Scientist: The target is a NadR/Ttd14 AAA domain-containing protein from Pseudomonadota, and the binder is a helical minibinder of 88 residues. Where do they meet?

Target sequence: MSCMIGITGTHSSGKSTFFEEVRELAQARGLKVGRVADVATRCREAGFPILRDHTFDSTLWIMSSVIRAELESALVHDLVLVDRPVSDAIGYLEAALQVSGRTITADERHYLYTLVGMHSSRYALLFKTNLDLSIPLGEGRDPDVEFRIQADKHITRSLSELGIRTLDPRSPESASTIRALLDRMAAAA

Starting binder: GRRERARRLLGELEERFAGRPEAAPILDAFADAIDVIYELRDRDRASPRYFAALHQYFRAENALINLRPGDAEAERRFDALHDALFGR

Structure prediction before any mutation:
């Protein structure tokens, strides 16, 4: 049975290193590892508005594309590493609605939040990066950086609203939790 | 506790928006949503009532933020209120 580990949050520093470390630990135990690629560029190329212009439809497209990729990867891998799971999409949408003053319907919000809440239970572990404000904001503070900060805030808020627990990828507890999970997976194989 | 902190923060926000008559019905909707969320957050976060309250909360908060754009002090209070209501 395949297992999924997600890392949510807009802060990209350290995600690749984290995933490489997890991949190495899993491969050392004989586990096949897959990774779900970011779909936001493909969403834009398909013609959907994204980022500040995120809509219900663009968000649903992203969520469904991530889920499809996860399910496909799980067919052939023991462990699937998911960068930007469905919870990231909620954060970007909520940031877009707030900054633009647009709304979605109550039914649309309920649908997306139910999807995130139910789907997130499929992650054996879900990690959340913390926004590092020590990054020089004066280095041509552009709207994309400001928007990413707002999206990250909204990811954190939506997880709390749904009661979804996350782990800090840098904590010592996270390292031991990952090793315990991988040991259990290898023993079951 | 957290409920009393949430009530205090809501009162501070109400005072901060008192010079804006259009904010009064939005604050009423916000307060109503907070009461429902507080009632259900430990009992049933999957119910239609909970999600309806979340939706009302988001709409009210966004509308209030956009009445005072760039008000960092108000934004800190909205963040603290959210933490009091949903944190831990």
């Amino acid at each position: 049975m395949s297992c999924m580990i997600g890392i949510t949050g807009t802060h990209s520093s350290g995600k690749s290193t984290f995933f490489e470390e997890v991949r190495e630990l899993a491969q050392a135990r004989g586990l096949k590892v897959g990774r779900v690629a970011d779909v936001a560029t493909r969403c834009r190329e398909a013609g959907f508005p994204i980022l500040r212009d995120h809509t219900f439809d663009s968000t649903l497209w992203i969520m469904s594309s991530v889920i499809r990729a996860e399910l496909e990867s799980a067919l052939v891998h023991d462990l699937v590493l998911v960068d930007r799971p469905v919870s990231d999409a909620i954060g970007y949408l909520e940031a877009a609605l707030q900054v633009s003053g647009r709304t979605i319907t109550a039914d649309e919000r309920h649908y997306l939040y139910t999807l995130v809440g139910m789907h997130s239970s499929r992650y054996a572990l879900l990690f959340k990066t913390n926004l590092d404000l020590s990054i020089p904001l004066g280095e041509g503070r552009d709207p994309d950086v400001e928007f990413r900060i707002q999206a990250d805030k909204h990811i954190t808020r939506s997880l709390s609203e749904l009661g979804i627990r996350t782990l800090d990828p840098r904590s010592p507890e996270s390292a031991s939790t990952i090793r315990a999970l991988l040991d259990r997976m290898a023993a079951a194989a | 506790g957290r409920r009393e902190r949430a009530r205090r923060l809501l009162g501070e926000l109400e005072e901060r928006f008192a010079g804006r008559p259009e904010a009064a019905p939005i604050l009423d909707a916000f307060a109503d949503a907070i009461d429902v969320i507080y009632e259900l957050r430990d009992r049933d976060r999957a119910s239609p009532r909970y999600f309806a309250a979340l939706h009302q909360y988001f709409r009210a908060e966004n509308a209030l933020i956009n009445l005072r754009p760039g008000d960092a002090e108000a934004e800190r209070r909205f963040d603290a209120l959210h933490d009091a209501l949903f944190g831990r």

Colleague: The site spans the target's helices and loops from Glu94 to Thr114 and from Lys153 to Gly163, mixing charged and hydrophobic side chains. The binder covers it mainly with helices 3 and 4. All structures and outcomes here are computed predictions, plausible but unverified by measurement.

Scientist: The first design has Tyr50Phe and Phe51Ile, in helix 3. Tyr50 hydrogen-bonds to the backbone of target Glu161, and Phe51 rests against target His110, Tyr113 and Leu162. What happens?

Colleague: It scores far below the start, which remains the running best. No reliable placement is predicted. Losing the hydroxyl at 50 or the ring at 51 could be responsible, but their effects cannot be separated.

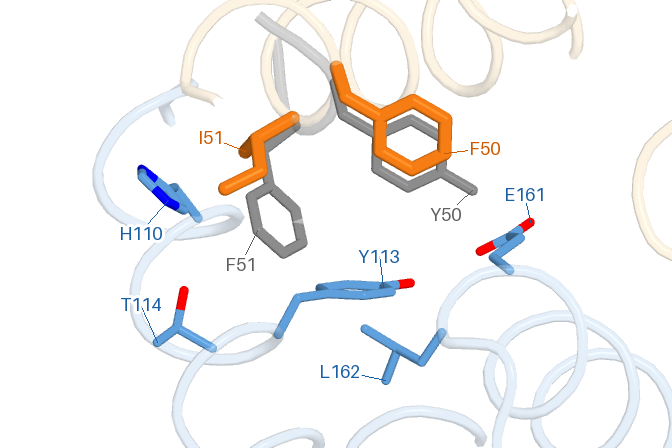
Tyr50Phe and Phe51Ile laid onto the earlier pose, with old side chains gray, new ones orange, and target His110, Tyr113, Glu161 and Leu162 blue. Here and below, any dashes link polar atoms that lie close in one sampled model; the description keeps to bonds found in a majority of the models.

Scientist: What about His55Leu with Phe58Tyr? His55 touches target Thr105 and Ala106 and hydrogen-bonds to Arg109, while Phe58 lies against target Arg109, Tyr113 and Glu161.

Colleague: The predicted effect is strongly negative, and the binder's position becomes uncertain. Leucine cannot form histidine's hydrogen bond, which may matter, though neither replacement is isolated.

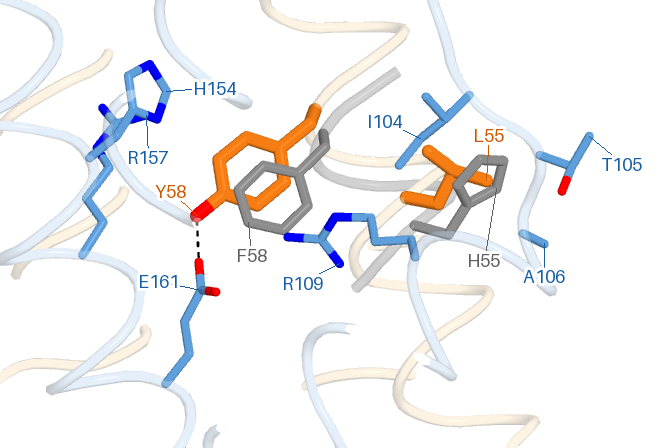
His55Leu and Phe58Tyr near target Thr105, Arg109 and Glu161.

Scientist: Asn62, further along helix 3, touches target Gln98. How does Asn62Asp fare?

Colleague: It scores far below the start, without a dependable pose. The shape hardly changes, so the likely trouble is the added negative charge or the lost amide hydrogen-bond donor.

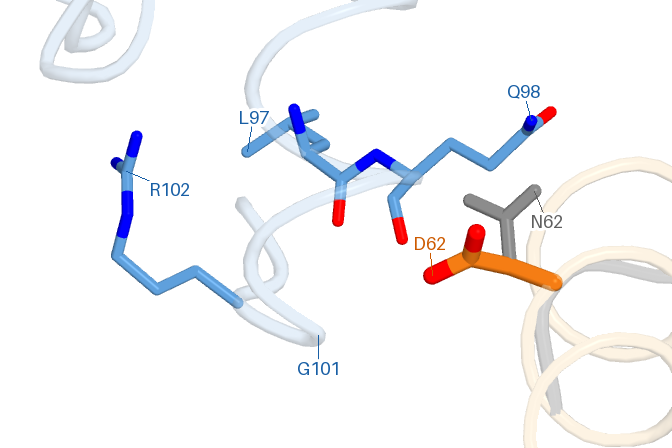
Asn62Asp laid onto the earlier pose, near target Leu97 and Gln98.

Scientist: Binder Ile65 also touches target Gln98. What does Ile65Leu do?

Colleague: It scores about level, so isoleucine stays. Leucine keeps that contact, suggesting that either shape fits, although binder Asn66 loses its hydrogen bond to the Gln98 backbone.

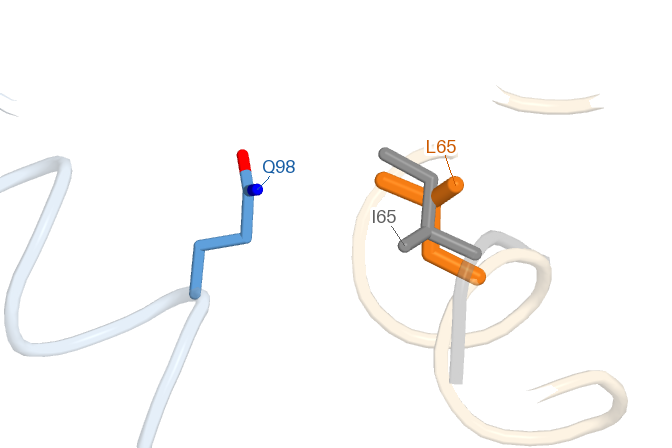
Ile65Leu beside target Gln98.

Scientist: In helix 4, Asp79 forms a salt bridge with target Lys153. And with Asp79Arg?

Colleague: The modelled interface deteriorates sharply, leaving no trustworthy arrangement. Reversing the charge probably turns attraction to that lysine into repulsion.

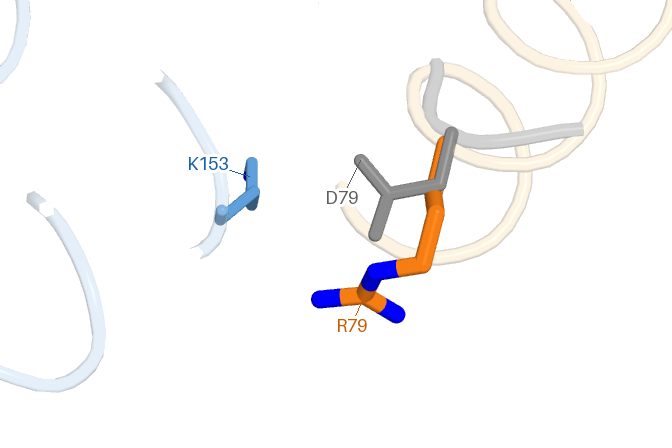
Asp79Arg laid onto the earlier pose, beside target Lys153.

Scientist: Next is Arg41Tyr with Phe58Asp. Arg41, in helix 2, has no lasting target contact, and Phe58 lies against target Arg109, Tyr113 and Glu161.

Colleague: This scores far above the start and becomes the running best. Tyr41 hydrogen-bonds to the backbone of target Ser160 and leans on Glu161. Asp58 forms salt bridges with target Arg109 and Arg157, though it sits near the like charges of Glu94 and Glu161. Binder Arg45 loses its bonds to the target backbone. The gains presumably outweigh these costs, but this design alone cannot apportion the credit.

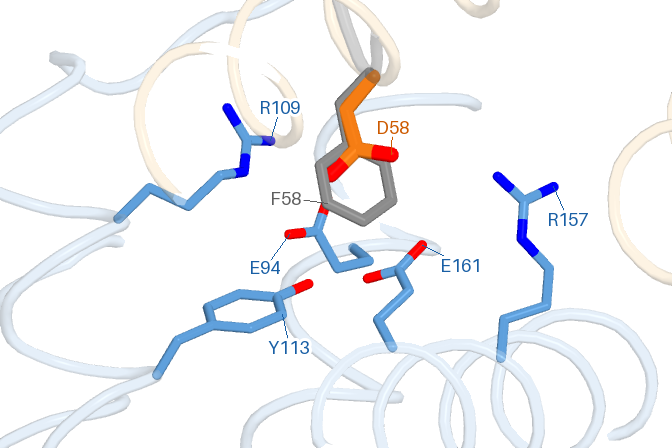
Phe58Asp among target Glu94, Arg109, Arg157 and Glu161.

Scientist: On that background, what about His55Asn and Ile65Val? His55 touches target Thr105 and Ala106 and bonds to Arg109, while Ile65 only grazes target Gln98.

Colleague: The predicted effect is negative, so neither is kept. Asn55 retains the Arg109 bond but leaves Thr105, and Val65 has no steady contact. Binder Asn66 loses its backbone bond, while Arg45 gains one to target Leu162. The smaller side chains may cover the site less well.

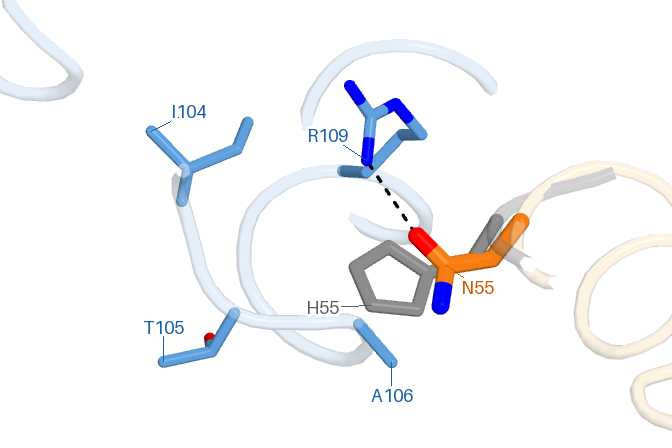
His55Asn near target Thr105, Ala106 and Arg109.

Scientist: Phe86, in helix 4, rests on target Ser160 and Glu161. What comes of Phe86Lys?

Colleague: The design scores far below the running best and cannot be placed reliably. Although lysine could pair with glutamate, this spot seems to prefer a broad nonpolar ring.

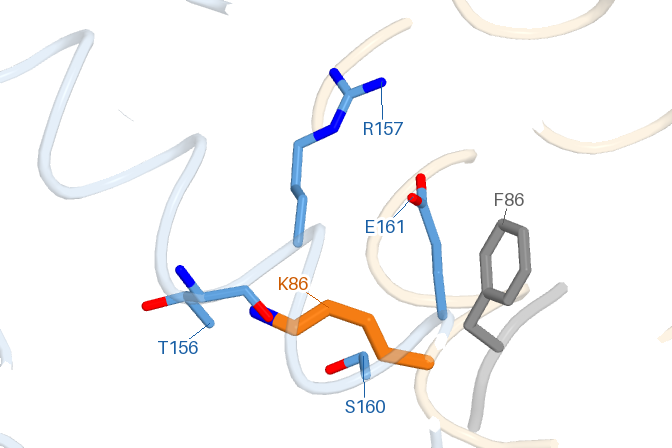
Phe86Lys laid onto the earlier pose, near target Ser160 and Glu161.

Scientist: Suppose His55Asn comes with Asp58Phe. His55 contacts target Thr105, Ala106 and Arg109, and Asp58 pairs with target Arg109 and Arg157.

Colleague: The modelled interface deteriorates greatly. Asn55 again leaves Thr105, and Phe58 trades the salt bridges for packing against target Arg109, Tyr113 and Glu161. The drop exceeds that of the other Asn55 design, hinting that phenylalanine suits this polar spot less than aspartate.

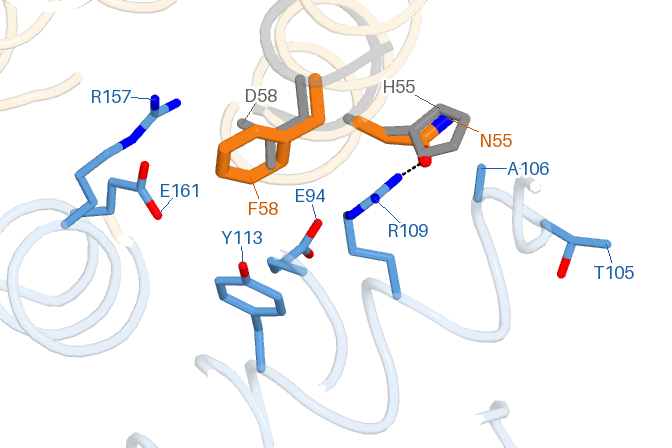
His55Asn and Asp58Phe near target Thr105, Arg109, Tyr113 and Arg157.

Scientist: How about Asn66His with Gly87Asn? Asn66, in helix 3, bonds to the backbone of target Gln98, and Gly87, in the binder's tail, has no stable contact.

Colleague: The modelled interface improves, and both are carried forward. His66 keeps the Gln98 bond and also reaches target Gly101, touching it and bonding to its backbone. Asn87 brushes target Ser160, and binder His82 gains a hydrogen bond to target Arg157. Histidine's longer reach is a plausible cause, but it is not isolated.

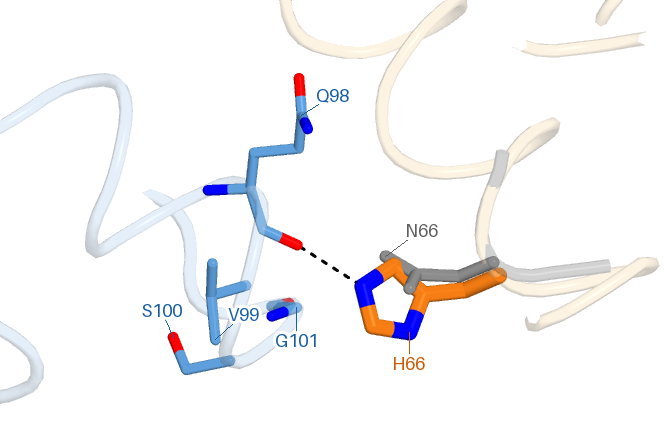
Asn66His beside target Gln98 and Gly101.

Scientist: Binder Tyr41 bonds to target Ser160 and leans on Glu161. What does Tyr41Asp give?

Colleague: It scores below the running best. Asp41 makes no lasting contact, and new polar contacts from binder Arg45 and Glu75 apparently do not compensate. That suggests tyrosine contributes, though an acid near Glu161 may also be unwelcome.

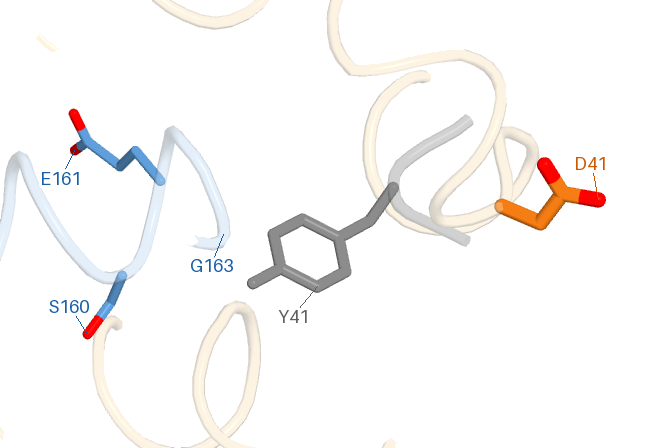
Tyr41Asp near target Ser160 and Glu161.

Scientist: And Asp58His? Binder Asp58 now pairs with target Arg109, still close to Glu94 and Glu161.

Colleague: The predicted effect is positive, making this the running best. His58 nestles against Glu94, Arg109 and Glu161 and hydrogen-bonds to Glu161. Relief from repulsion by the glutamates probably outweighs the lost salt bridge.

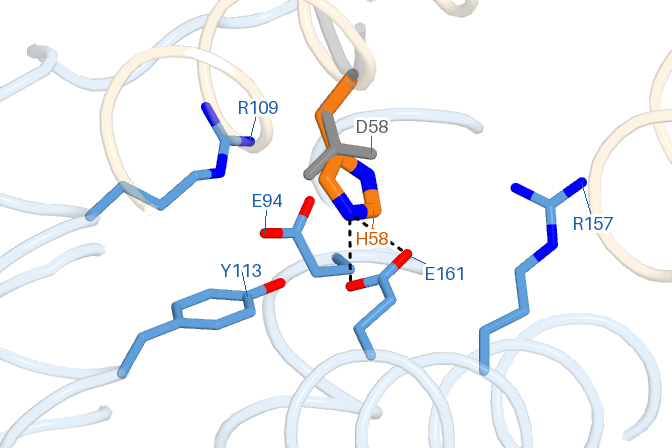
Asp58His among target Glu94, Arg109 and Glu161.

Scientist: In helix 3, Pro48 skims target His110, and Arg59 skims target Thr103. What follows from Pro48Arg and Arg59Asp?

Colleague: The predicted effect is neutral, and neither is kept. Arg48 forms a salt bridge with target Asp107 and bonds to His110, while Asp59 pairs with target Arg109. These added contacts do not explain the unchanged result.

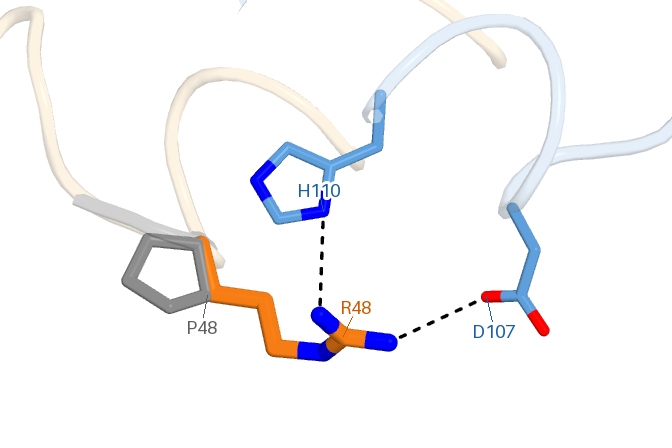
Pro48Arg beside target Asp107 and His110.

Scientist: Then take Arg45Tyr with Phe86His. Arg45, in a binder loop, touches target Gly163, and Phe86 covers target Ser160 and Glu161.

Colleague: The modelled interface deteriorates. Tyr45 spreads over target Glu161, Leu162 and Gly163, but His86 keeps only Glu161. A preference for a nonpolar ring at 86 would fit both this and the lysine design, although Tyr45 may share the blame.

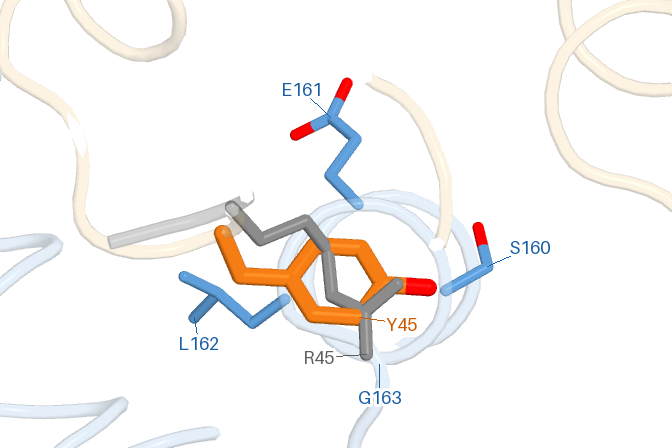
Arg45Tyr near target Glu161, Leu162 and Gly163.

Scientist: Binder His58 touches target Glu94 and Arg109 and bonds to Glu161. How does His58Val compare?

Colleague: It scores on a par with the running best, so histidine stays. Val58 touches only Arg109, which suggests that histidine's advantage over aspartate comes more from removing the charge than from its hydrogen bond.

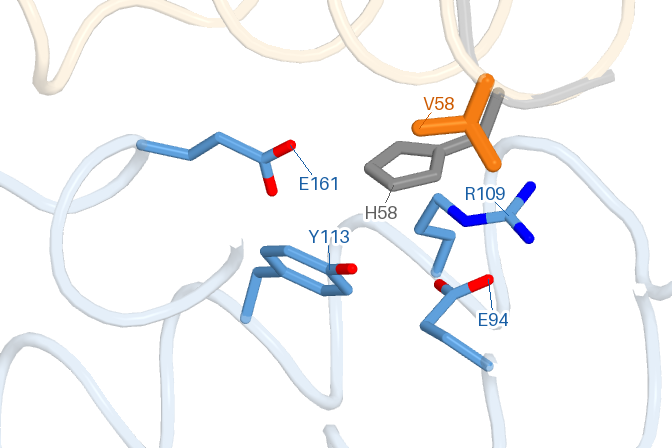
His58Val among target Glu94, Arg109 and Glu161.

Scientist: What about Tyr50Arg, where the binder's tyrosine bonds to the backbone of target Glu161?

Colleague: The predicted effect is negative. Arg50 keeps that bond, but binder Tyr41 loses its hold on target Ser160 and Glu161, and Phe51 leaves target Leu162. The ring at 50 may help position its neighbours.

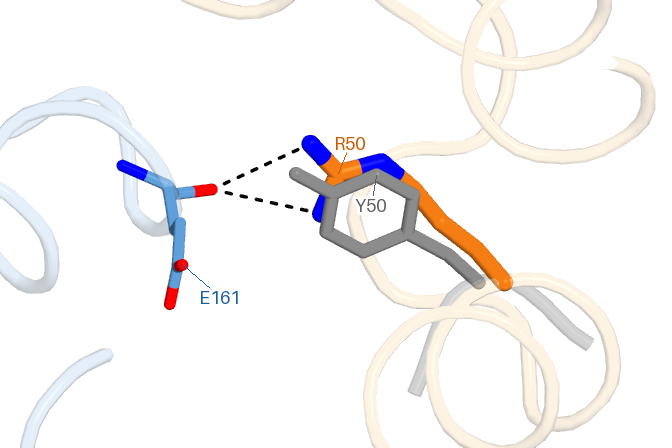
Tyr50Arg beside target Glu161.

Scientist: Consider Phe51His with His58Tyr. Phe51 meets target His110, Tyr113 and Leu162, and His58 meets target Glu94, Arg109 and Glu161.

Colleague: The design scores about the same and is not kept. His51 bonds to target His110 and touches Tyr113 and Thr114. Tyr58 keeps the Glu161 bond and lies against target His154 and Arg157. The new contacts may simply balance those lost.

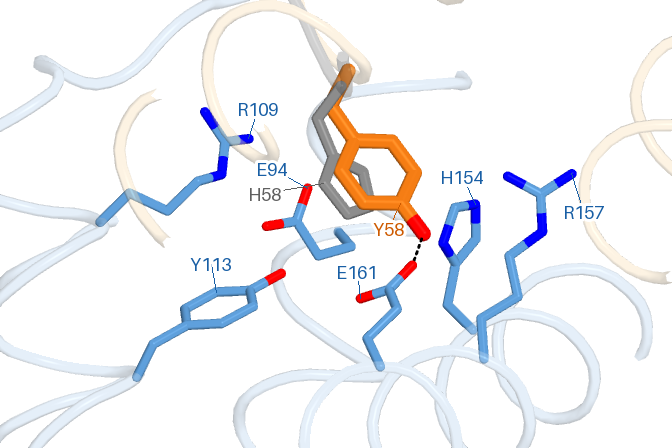
His58Tyr near target His154, Arg157 and Glu161.

Scientist: Which design is best overall?

Colleague: The one carrying Arg41Tyr, Phe58His, Asn66His and Gly87Asn. It scores far above the start, and its interface is predicted with confidence.

Final binder: GRRERARRLLGELEERFAGRPEAAPILDAFADAIDVIYELYDRDRASPRYFAALHQYHRAENALIHLRPGDAEAERRFDALHDALFNR

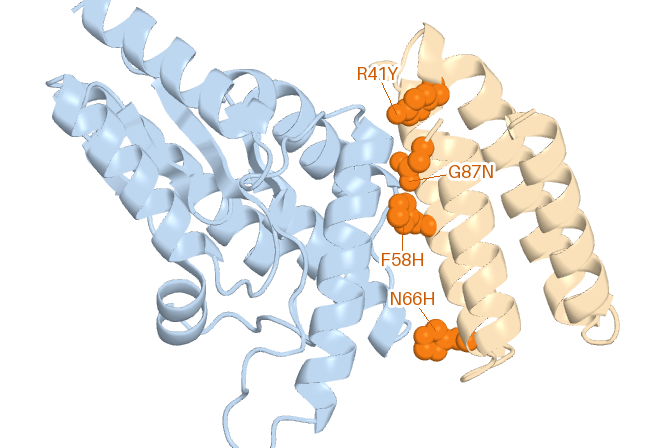
The final complex, with the target pale blue, the binder pale orange and the side chains that differ from the start as orange spheres.

Scientist: So what does this target want from a binder?

Colleague: The predictions favor aromatic side chains around target Ser160, Glu161 and Leu162: tyrosines at binder positions 41 and 50 that bond to the backbone, phenylalanine at 86, and a ring at 51. Binder Leu54 and His82 also lie against Glu161, though neither is varied.

Along helix 3, they favor His55 against target Thr105 and Arg109, neutral Asn62 and isoleucine or leucine at 65 against target Gln98, and His66 reaching target Gly101. Position 58 sits amid opposing charges, where histidine or valine does better than aspartate. Tyrosine also seems tolerated there, while phenylalanine looks poorer, so being uncharged is probably not enough. Binder Glu61 and Asp79 supply acids for target Arg157 and Lys153.

The predictions argue against aspartate at 41 or 62, arginine at 50 or 79, and lysine at 86, and they show no gain from adding salt bridges at 48 and 59 together.